# Fitting an antibody to the helices of a DUF4398 protein

The surface this antibody covered was helical and rich in charge, with aspartates, glutamates and arginines lying beside a small hydrophobic patch of alanines and leucines. It belonged to a DUF4398 domain-containing protein from Ignatzschineria cameli. Every structure and binding outcome described here was computed, not measured.

Target sequence: MGIALLLIVACSPKDEEYYFKNLDIAADKASSCDQALIKAATINDEKTLLKLKEDQECQAAFNALRKQSQLERDRERAEEERQRAIEQAAREQEISDLKKSISQSLSGKNW

Starting antibody variable domains: VH: EVQLQQSGAELVKAGASVKLSCPASGLSLRYHYIHWVKQRPEQGLEWIGRIKALSGKTKFDPKFQGKATITADTSSNTAYLQLSSLTSEDTAVYYCARDNKGALSYWGQGTTLTVSS VL: DIQMTQSSSSFSVSLGDRVTITCKATEDIKNEVAWYQQKPGSAPRLLISGASTLQTGVPSRFSGSGSGKDYTLSITSLQTEDVATYYCQQGFITRLTFGGGTKLEIK

Predicted structure:
């Protein structure tokens, strides 16, 4: 009797899209991958280092976190640009208001 | 179970400094932002700032610039909040929380800080 | 700087009520809103993220909606355990800001 334990299905690698939708899980996976890489490097286990560098789930988790970090940097840059634009518009309005006030004062003179 | 188990209550004199700790268990802080939130008695929630634990990069609410310092130690899986030049306005509960895409999904139980004159 | 305003600081409610709590941002925050429940003596609990995404373990009687500057948290068929203070929070910019809170009280 072949009880299909479904180990193949249960062991299917998680991909980058999965990790990007589940960043908490990606971070935990990446941390475990880092620990394994450090351990293998410490004992000069070159075979394990090569396997880990090619591990599909480790790469997927790292790629998802890298993508998230790039999006965060892009958002920060956009946020800074937005803030500068708001400050510039406020300064331009203050200058415009001052020019109107001066013009009104000059118009009240005997000319 | 995922826990941010904050340090116990603190009673500190005005003018002093205090360092509150947020050790985590059941989750890694390494690739996360950790936030600190202040809540005065019978008041709402105030965001203090955040740190990206791995890089140490911080951002603060301007109200807390110069008042608060946030650090993290990924080897001990702990984040810290230091408050300087304490006054009665610093009497509050301080929460640490872990970020998930701009929402705070895991919260510590809070540390009560009381500043005495 | 984005301010979040919850217009009501408290509601008197009855068990079984539908309760709607509103939150207004000073600018469009692109649905980057979270809702929290806080009971006395406890930390806040995340209920809703992204304006409408219900968190795991939160009862389905909670829902979130809205867009632009205006967001709502709804509770259908209020239960005794839902009596708490509710906060909205924007995550659109790095500086997080919270609403002032809305406390539900039983009539």
């Amino acid at each position: 009797m072949g009880i299909a334990l479904l180990l193949i299905v249960a062991c299917s690698p998680k991909d980058e899209e999965y990790y990007f939708k589940n960043l908490d899980i990606a971070a935990d996976k990446a941390s475990s991958c880092d620990q394994a890489l450090i351990k293998a490097a410490t004992i000069n286990d070159e075979k394990t280092l090569l396997k880990l560098k090619e591990d599909q789930e480790c790469q997927a988790a790292f790629n998802a976190l890298r993508k998230q970090s790039q999006l965060e940097r892009d958002r920060e840059r956009a946020e800074e640009e937005r803030q500068r634009a708001i400050e510039q518009a406020a300064r331009e309005q203050e200058i415009s208001d001052l020019k109107k006030s001066i013009s009104q004062s000059l118009s009240g003179k005997n000319w | 179970e995922v826990q941010l188990q904050q340090s116990g209550a603190e009673l500190v004199k005005a003018g002093a400094s205090v360092k509150l700790s947020c050790p985590a268990s059941g989750l890694s802080l390494r690739y996360h932002y950790i936030h600190w939130v202040k809540q005065r008695p019978e008041q709402g929630l105030e965001w203090i700032g955040r740190i990206k634990a791995l890089s140490g990069k911080t951002k603060f609410d301007p109200k807390f610039q110069g008042k608060a310092t946030i650090t993290a130690d990924t080897s001990s899986n702990t984040a810290y909040l230091q408050l300087s030049s304490l006054t009665s306005e610093d009497t509050a509960v301080y929460y640490c929380a872990r970020d998930n895409k701009g929402a705070l999904s895991y919260w510590g139980q809070g540390t009560t800080l009381t500043v005495s004159s | 700087d984005i301010q979040m305003t919850q217009s009501s600081s408290s509601f008197s409610v009855s068990l079984g009520d539908r309760v709607t709590i509103t939150c207004k941002a000073t600018e469009d925050i692109k649905n980057e809103v979270a809702w929290y429940q806080q009971k006395p003596g406890s930390a806040p609990r995340l209920l809703i993220s992204g304006a409408s995404t219900l968190q795991t373990g939160v009862p389905s009687r909670f829902s979130g909606s809205g867009s632009g500057k205006d967001y709502t948290l709804s509770i259908t068929s209020l239960q005794t355990e839902d009596v708490a203070t509710y906060y909205c929070q924007q995550g659109f910019i790095t500086r997080l800001t919270f609403g002032g809170g809305t406390k539900l009280e039983i009539k």

Numbering runs sequentially along each chain, without an antibody numbering scheme. Antibody residues are labelled heavy or light, and each candidate was made from the running best.

## Candidate 1

The first swaps were heavy A53P/light F92Y. Heavy A53 had no stable contact, while light F92 hydrogen-bonded to target R75 through its backbone.

The variant was predicted to bind far less tightly than the starting design. It could not be placed reliably on the target, so contacts offered no explanation, though proline may have distorted CDR-H2.

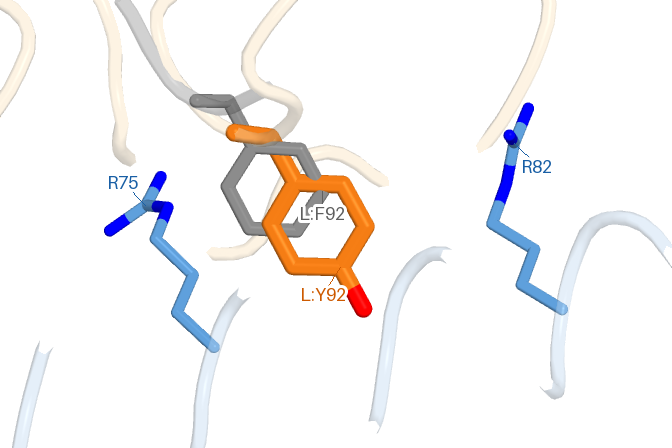
Light F92Y near target R75 and R82, with the old side chain gray, the new one orange and target residues blue. Here and below, any dashes link polar atoms that lie close in one sampled model; the text goes by what most predictions agree on, which may be fewer bonds.

## Candidate 2

Heavy R30A/heavy R50F/light F92Q replaced arginines that formed salt bridges with target D34 and E76, respectively, and the residue bonded to target R75.

Engineered into the running best, the swaps greatly loosened predicted binding. No trustworthy pose emerged, but losing positive charges that faced acidic residues was a plausible cause.

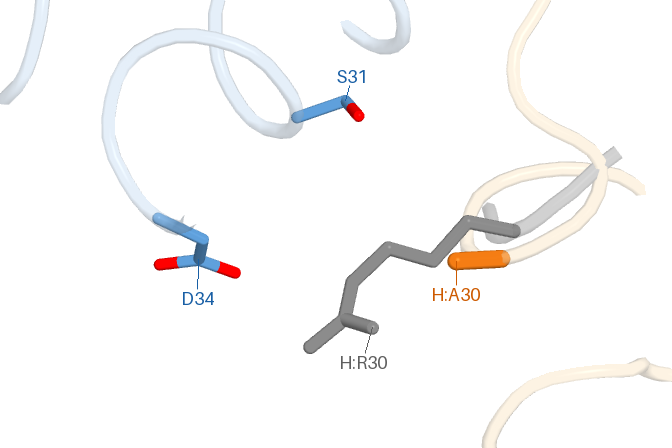
Heavy R30A near target S31 and D34.

## Candidate 3

Next came heavy Y31W/light F92I/light I93E. Heavy Y31 lay against target A27, A30 and L65 and hydrogen-bonded to D34. Light F92 and I93 met target R75 and E79, respectively.

With these introduced, binding was expected to weaken, and the pose became uncertain. Tryptophan lacks tyrosine's hydroxyl, and the new glutamate may have repelled target E79.

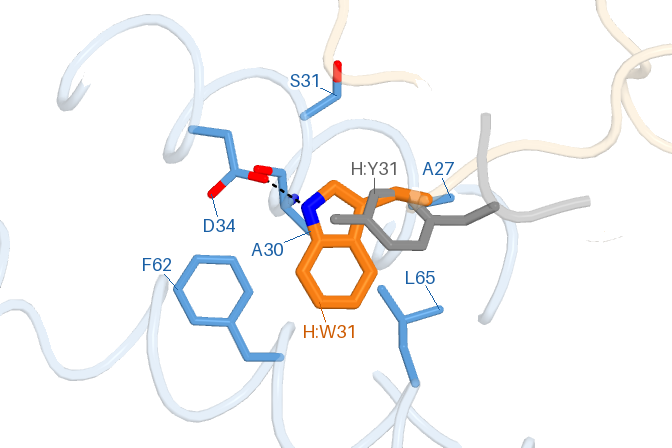
Heavy Y31W among target A27, A30, S31, D34, F62 and L65.

## Candidate 4

Heavy K57H/light E32Y changed a lysine salt-bridged to target E76 and a glutamate that only grazed target R75.

The prediction flagged this pair as probably far looser than the running best. Its placement was unresolved, although histidine, being mostly neutral, may have been a poor substitute for lysine.

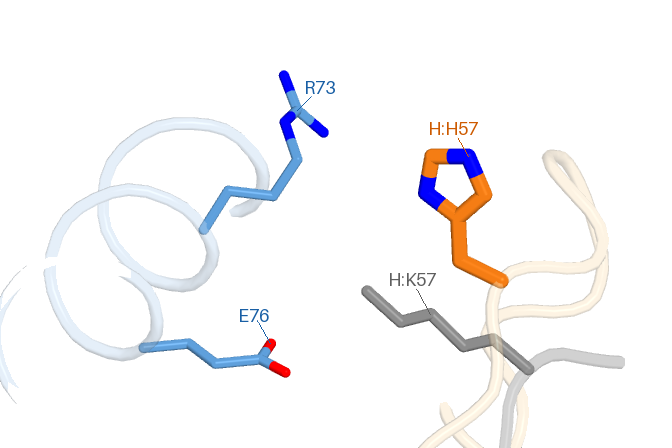
Heavy K57H near target R73 and E76.

## Candidate 5

In heavy H32F/light E32Y, the outgoing histidine rested against target D24 and A27, and the glutamate brushed target R75.

Relative to the running best, the pair made the predicted interaction far stronger, and both swaps were carried forward. Heavy F32 settled against target L23 and A27, while light Y32 lay along target R75 and hydrogen-bonded to it. Heavy K101 also reached target Q68.

The rings plausibly suited the hydrophobic patch and the arginine's flat charged group, outweighing lost polar contacts to target S31, D34 and E72. Neither swap was tested alone.

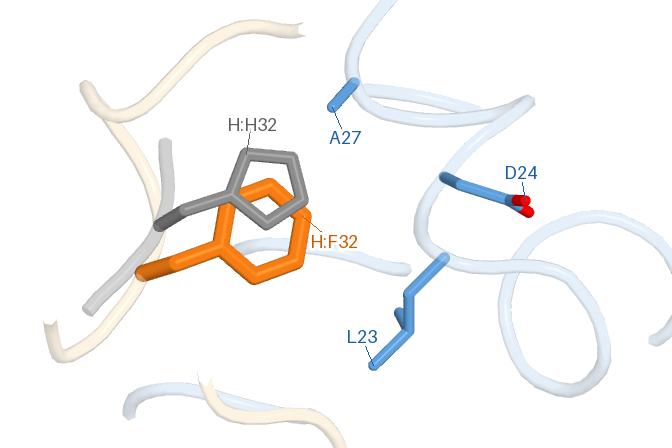
Heavy H32F beside target L23, D24 and A27.

## Candidate 6

Heavy Y31L/light I93V shrank the tyrosine touching target A27, A30, D34 and L65, and the isoleucine against target E79.

This variant was expected to bind much less tightly than the running best, and it had no dependable pose. Leucine kept hydrophobic character but gave up the ring and hydroxyl, which may both have mattered.

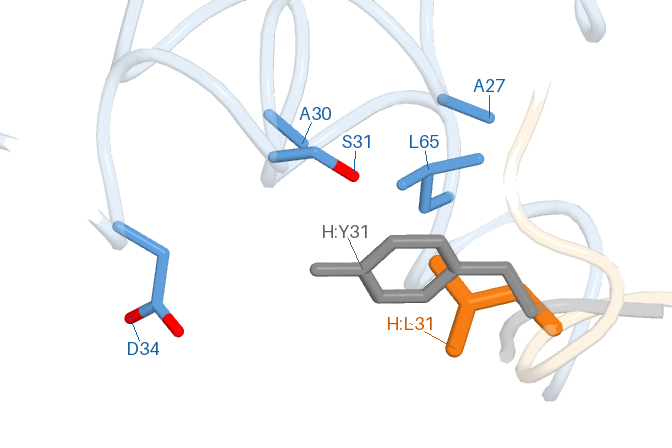
Heavy Y31L among target A27, A30, S31, D34 and L65.

## Candidate 7

The swaps were heavy S28Y/heavy F32H/light I93Y. Heavy S28 now had no regular partner, heavy F32 covered target L23 and A27, and light I93 touched target E79.

Built into the running best, they sharply loosened modelled binding and left the pose unsettled. Restoring histidine may have cost hydrophobic contact, or the added tyrosines may have crowded the interface.

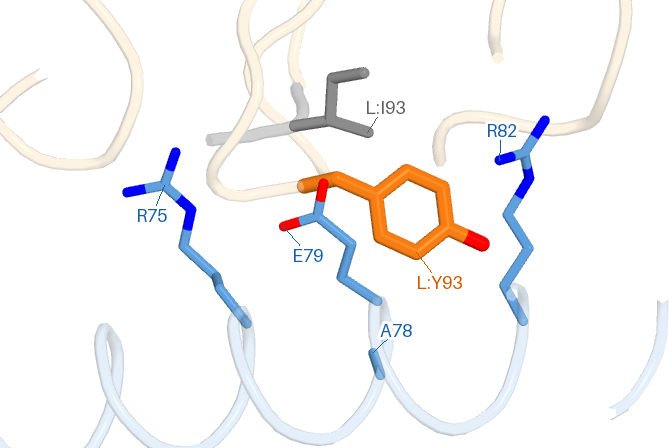
Light I93Y near target R75, A78, E79 and R82.

## Candidate 8

Heavy F32M/light Y32F altered the ring against target L23 and A27 and the tyrosine bonded to target R75.

Once these were introduced, binding was predicted to weaken. Heavy M32 held only target A27, and light F32 had no lasting contact, suggesting that the hydroxyl had helped position that ring. Salt bridges also rearranged elsewhere, blurring the cause.

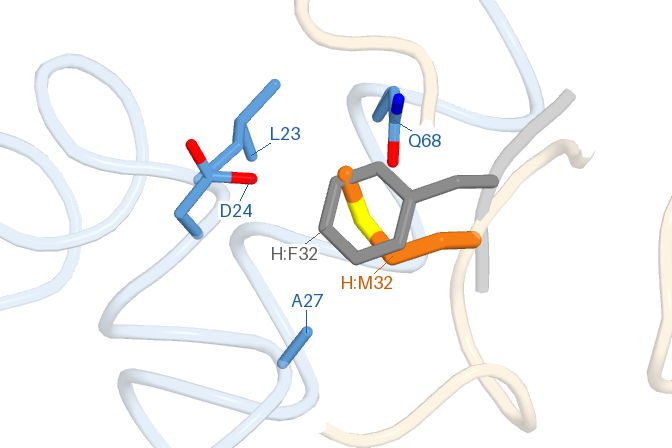
Heavy F32M beside target L23, D24, A27 and Q68.

## Candidate 9

Heavy F32M/heavy Y33K/light T94R replaced the phenylalanine at target L23 and A27, a tyrosine against target E72, and a threonine hydrogen-bonded to target E79.

The prediction marked it as probably indistinguishable from the running best, which stayed. Heavy K33 and light R94 formed salt bridges with target E72 and E79, but heavy K52, K57 and K59 lost theirs, and methionine again missed target L23. Gains and losses seemingly cancelled.

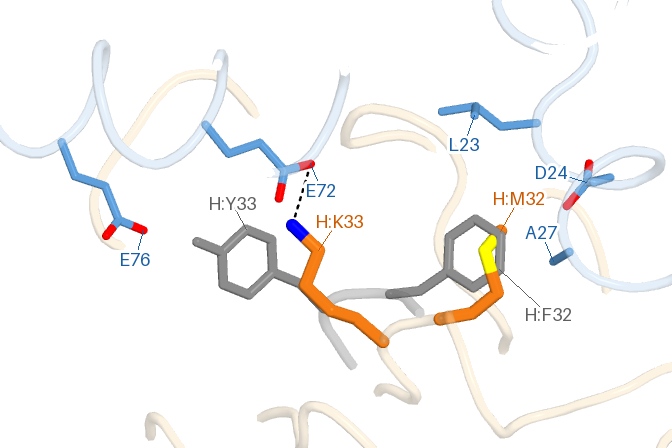
Heavy F32M/heavy Y33K with target L23, D24, A27, E72 and E76.

## Candidate 10

Heavy S28T/light E27W changed a serine without a steady partner and a glutamate salt-bridged to target R82.

Compared with the running best, the computed interaction was weaker. Heavy T28 reached target A27, but light W27 found no stable contact, and heavy K57 lost its bridge to target E76. The added contact may not have offset the lost charge pairs.

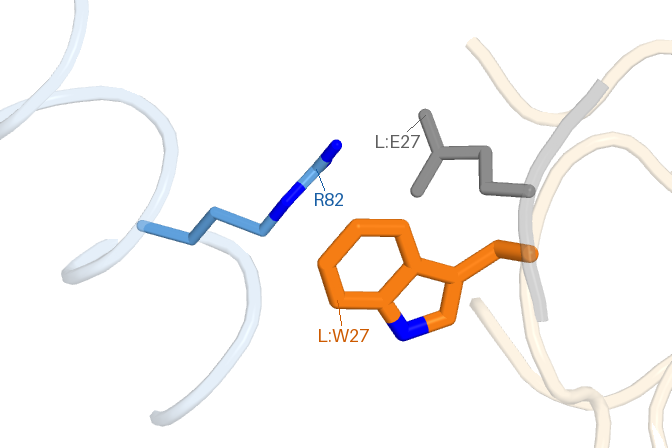
Light E27W near target R82.

## Candidate 11

This candidate carried heavy Y31I/heavy F32R/heavy R50D/light F92Y. Heavy Y31 and F32 covered the hydrophobic patch, heavy R50 now only skimmed target E76, and light F92 bonded to target R75.

It was predicted to bind far less tightly than the running best, with no credible pose. Stripping the rings from the patch and putting aspartate near target glutamates were both possible causes.

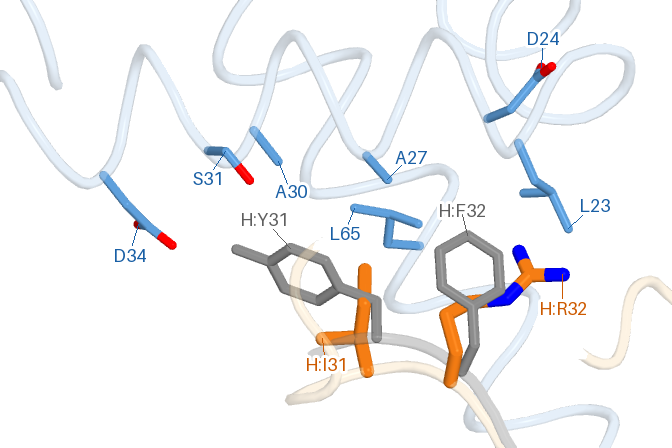
Heavy Y31I/heavy F32R laid onto the earlier design's pose, with target L23, D24, A27, A30, S31, D34 and L65.

## Candidate 12

Heavy S28L/heavy I34V/light G91S involved lightly engaged positions. Neither heavy residue consistently touched the target, and light G91 just brushed target R75.

Engineered into the running best, the swaps tightened predicted binding, and all were kept. Heavy L28 leaned on target A27, the backbone of light S91 hydrogen-bonded to target R75, and heavy Y106 met target D24. Heavy V34 remained without a partner. Wider hydrophobic coverage and the new bond may have outweighed a lost bridge to target E80.

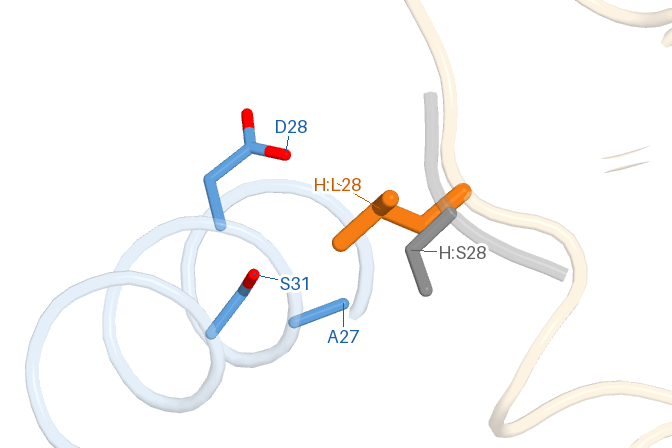
Heavy S28L near target A27, D28 and S31.

## Candidate 13

The swaps were heavy Y31R/heavy Y33W/heavy R98H/light Y32W. In that order, the old residues spanned the target's patch and D34, touched its E72, salt-bridged its D24 and flanked its R75.

With these in place, binding was expected to weaken greatly. No reliable contacts could be read, but placing charge on the patch or losing the bridge to target D24 could have contributed.

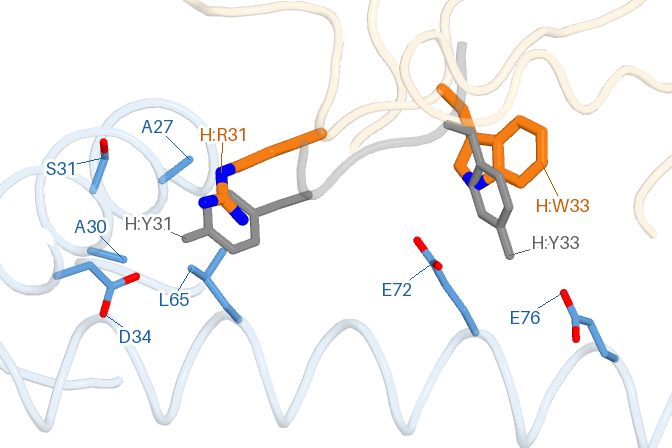
Heavy Y31R/heavy Y33W with target A27, A30, S31, D34, L65, E72 and E76.

## Candidate 14

Heavy L28I/heavy Y33S/light E27G/light F92L replaced residues contacting target A27, E72, R82 and R75, respectively.

The prediction flagged the set as probably tighter, and it became the running best. Heavy I28 kept target A27 and light L92 kept the backbone bond to target R75, while heavy S33 and light G27 made no steady contact.

Heavy R30 regained its bridge to target D34, and heavy Y31 added hydrogen bonds to the backbone of target A30 and S31. Heavy K52 lost its bridge to target E72, and light T94 its bonds to target E79. Smaller side chains perhaps let CDR-H1 seat more closely.

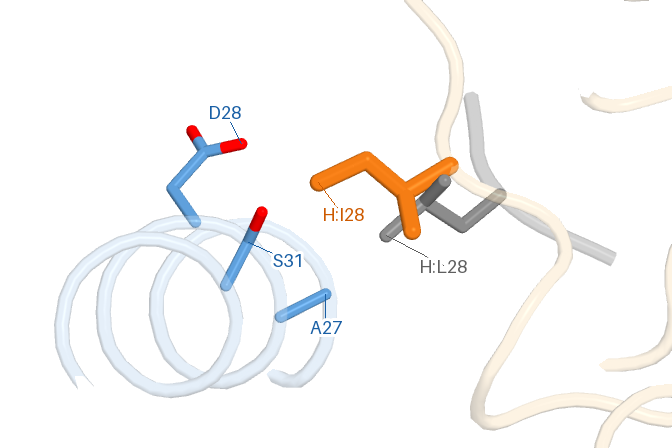
Heavy L28I near target A27, D28 and S31.

## Candidate 15

Heavy L27I/heavy N100T/light Y32T changed a leucine with no stable contact, an asparagine grazing target L23 and Q68, and the tyrosine against target R75.

Relative to the running best, the predicted interaction was neither stronger nor weaker, and the swaps were dropped. Heavy T100 rested on target L23, heavy I27 brushed target D24, and light T32 let go of target R75. The new contacts and rearranged CDR-H2 salt bridges may have compensated for the missing ring.

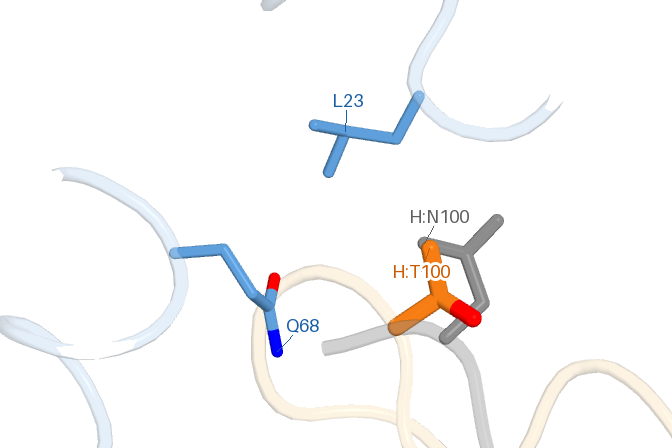
Heavy N100T beside target L23 and Q68.

## What this target wants from a binder

Candidate 14 was the overall best, with a confidently modelled interface and far better predicted binding than the start. It carried heavy S28I/H32F/Y33S/I34V and light E27G/E32Y/G91S/F92L.

Final sequences: VH: EVQLQQSGAELVKAGASVKLSCPASGLILRYFSVHWVKQRPEQGLEWIGRIKALSGKTKFDPKFQGKATITADTSSNTAYLQLSSLTSEDTAVYYCARDNKGALSYWGQGTTLTVSS VL: DIQMTQSSSSFSVSLGDRVTITCKATGDIKNYVAWYQQKPGSAPRLLISGASTLQTGVPSRFSGSGSGKDYTLSITSLQTEDVATYYCQQSLITRLTFGGGTKLEIK

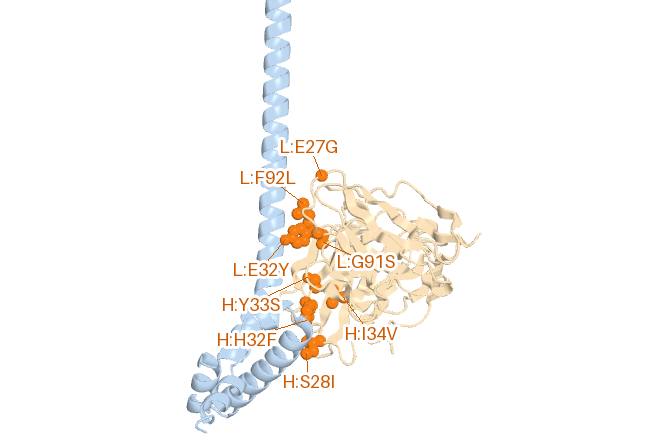
The whole final complex, with the target pale blue, the antibody pale orange and side chains that differ from the start as orange spheres.

The predictions favored aromatic cover over target L23, A27, A30 and L65, supplied by heavy Y31 and F32, with leucine or isoleucine alongside at heavy 28. Tyrosine seemed to suit heavy 31 because it could also hydrogen-bond to target D34. Heavy K101 extended the interface to target F20, L23 and Q68.

Around the patch, they favored positive charge opposite acids: heavy R98, R30, R50 and K59 paired with target D24, D34, E72 and E76, respectively. Adding more basic residues brought no clear gain, and heavy K52 ended close to the like charge of target R73.

At target R75, the favored design used backbone hydrogen bonds from light 91 and 92 plus light Y32, whose ring was dispensable in one combination. Light I93 supplied an aliphatic contact with target E79.

The predictions argued against replacing heavy Y31, heavy R50 or light I93, and against putting arginine on the hydrophobic patch. Every candidate that did so fared worse, although each also carried other swaps that could share the blame.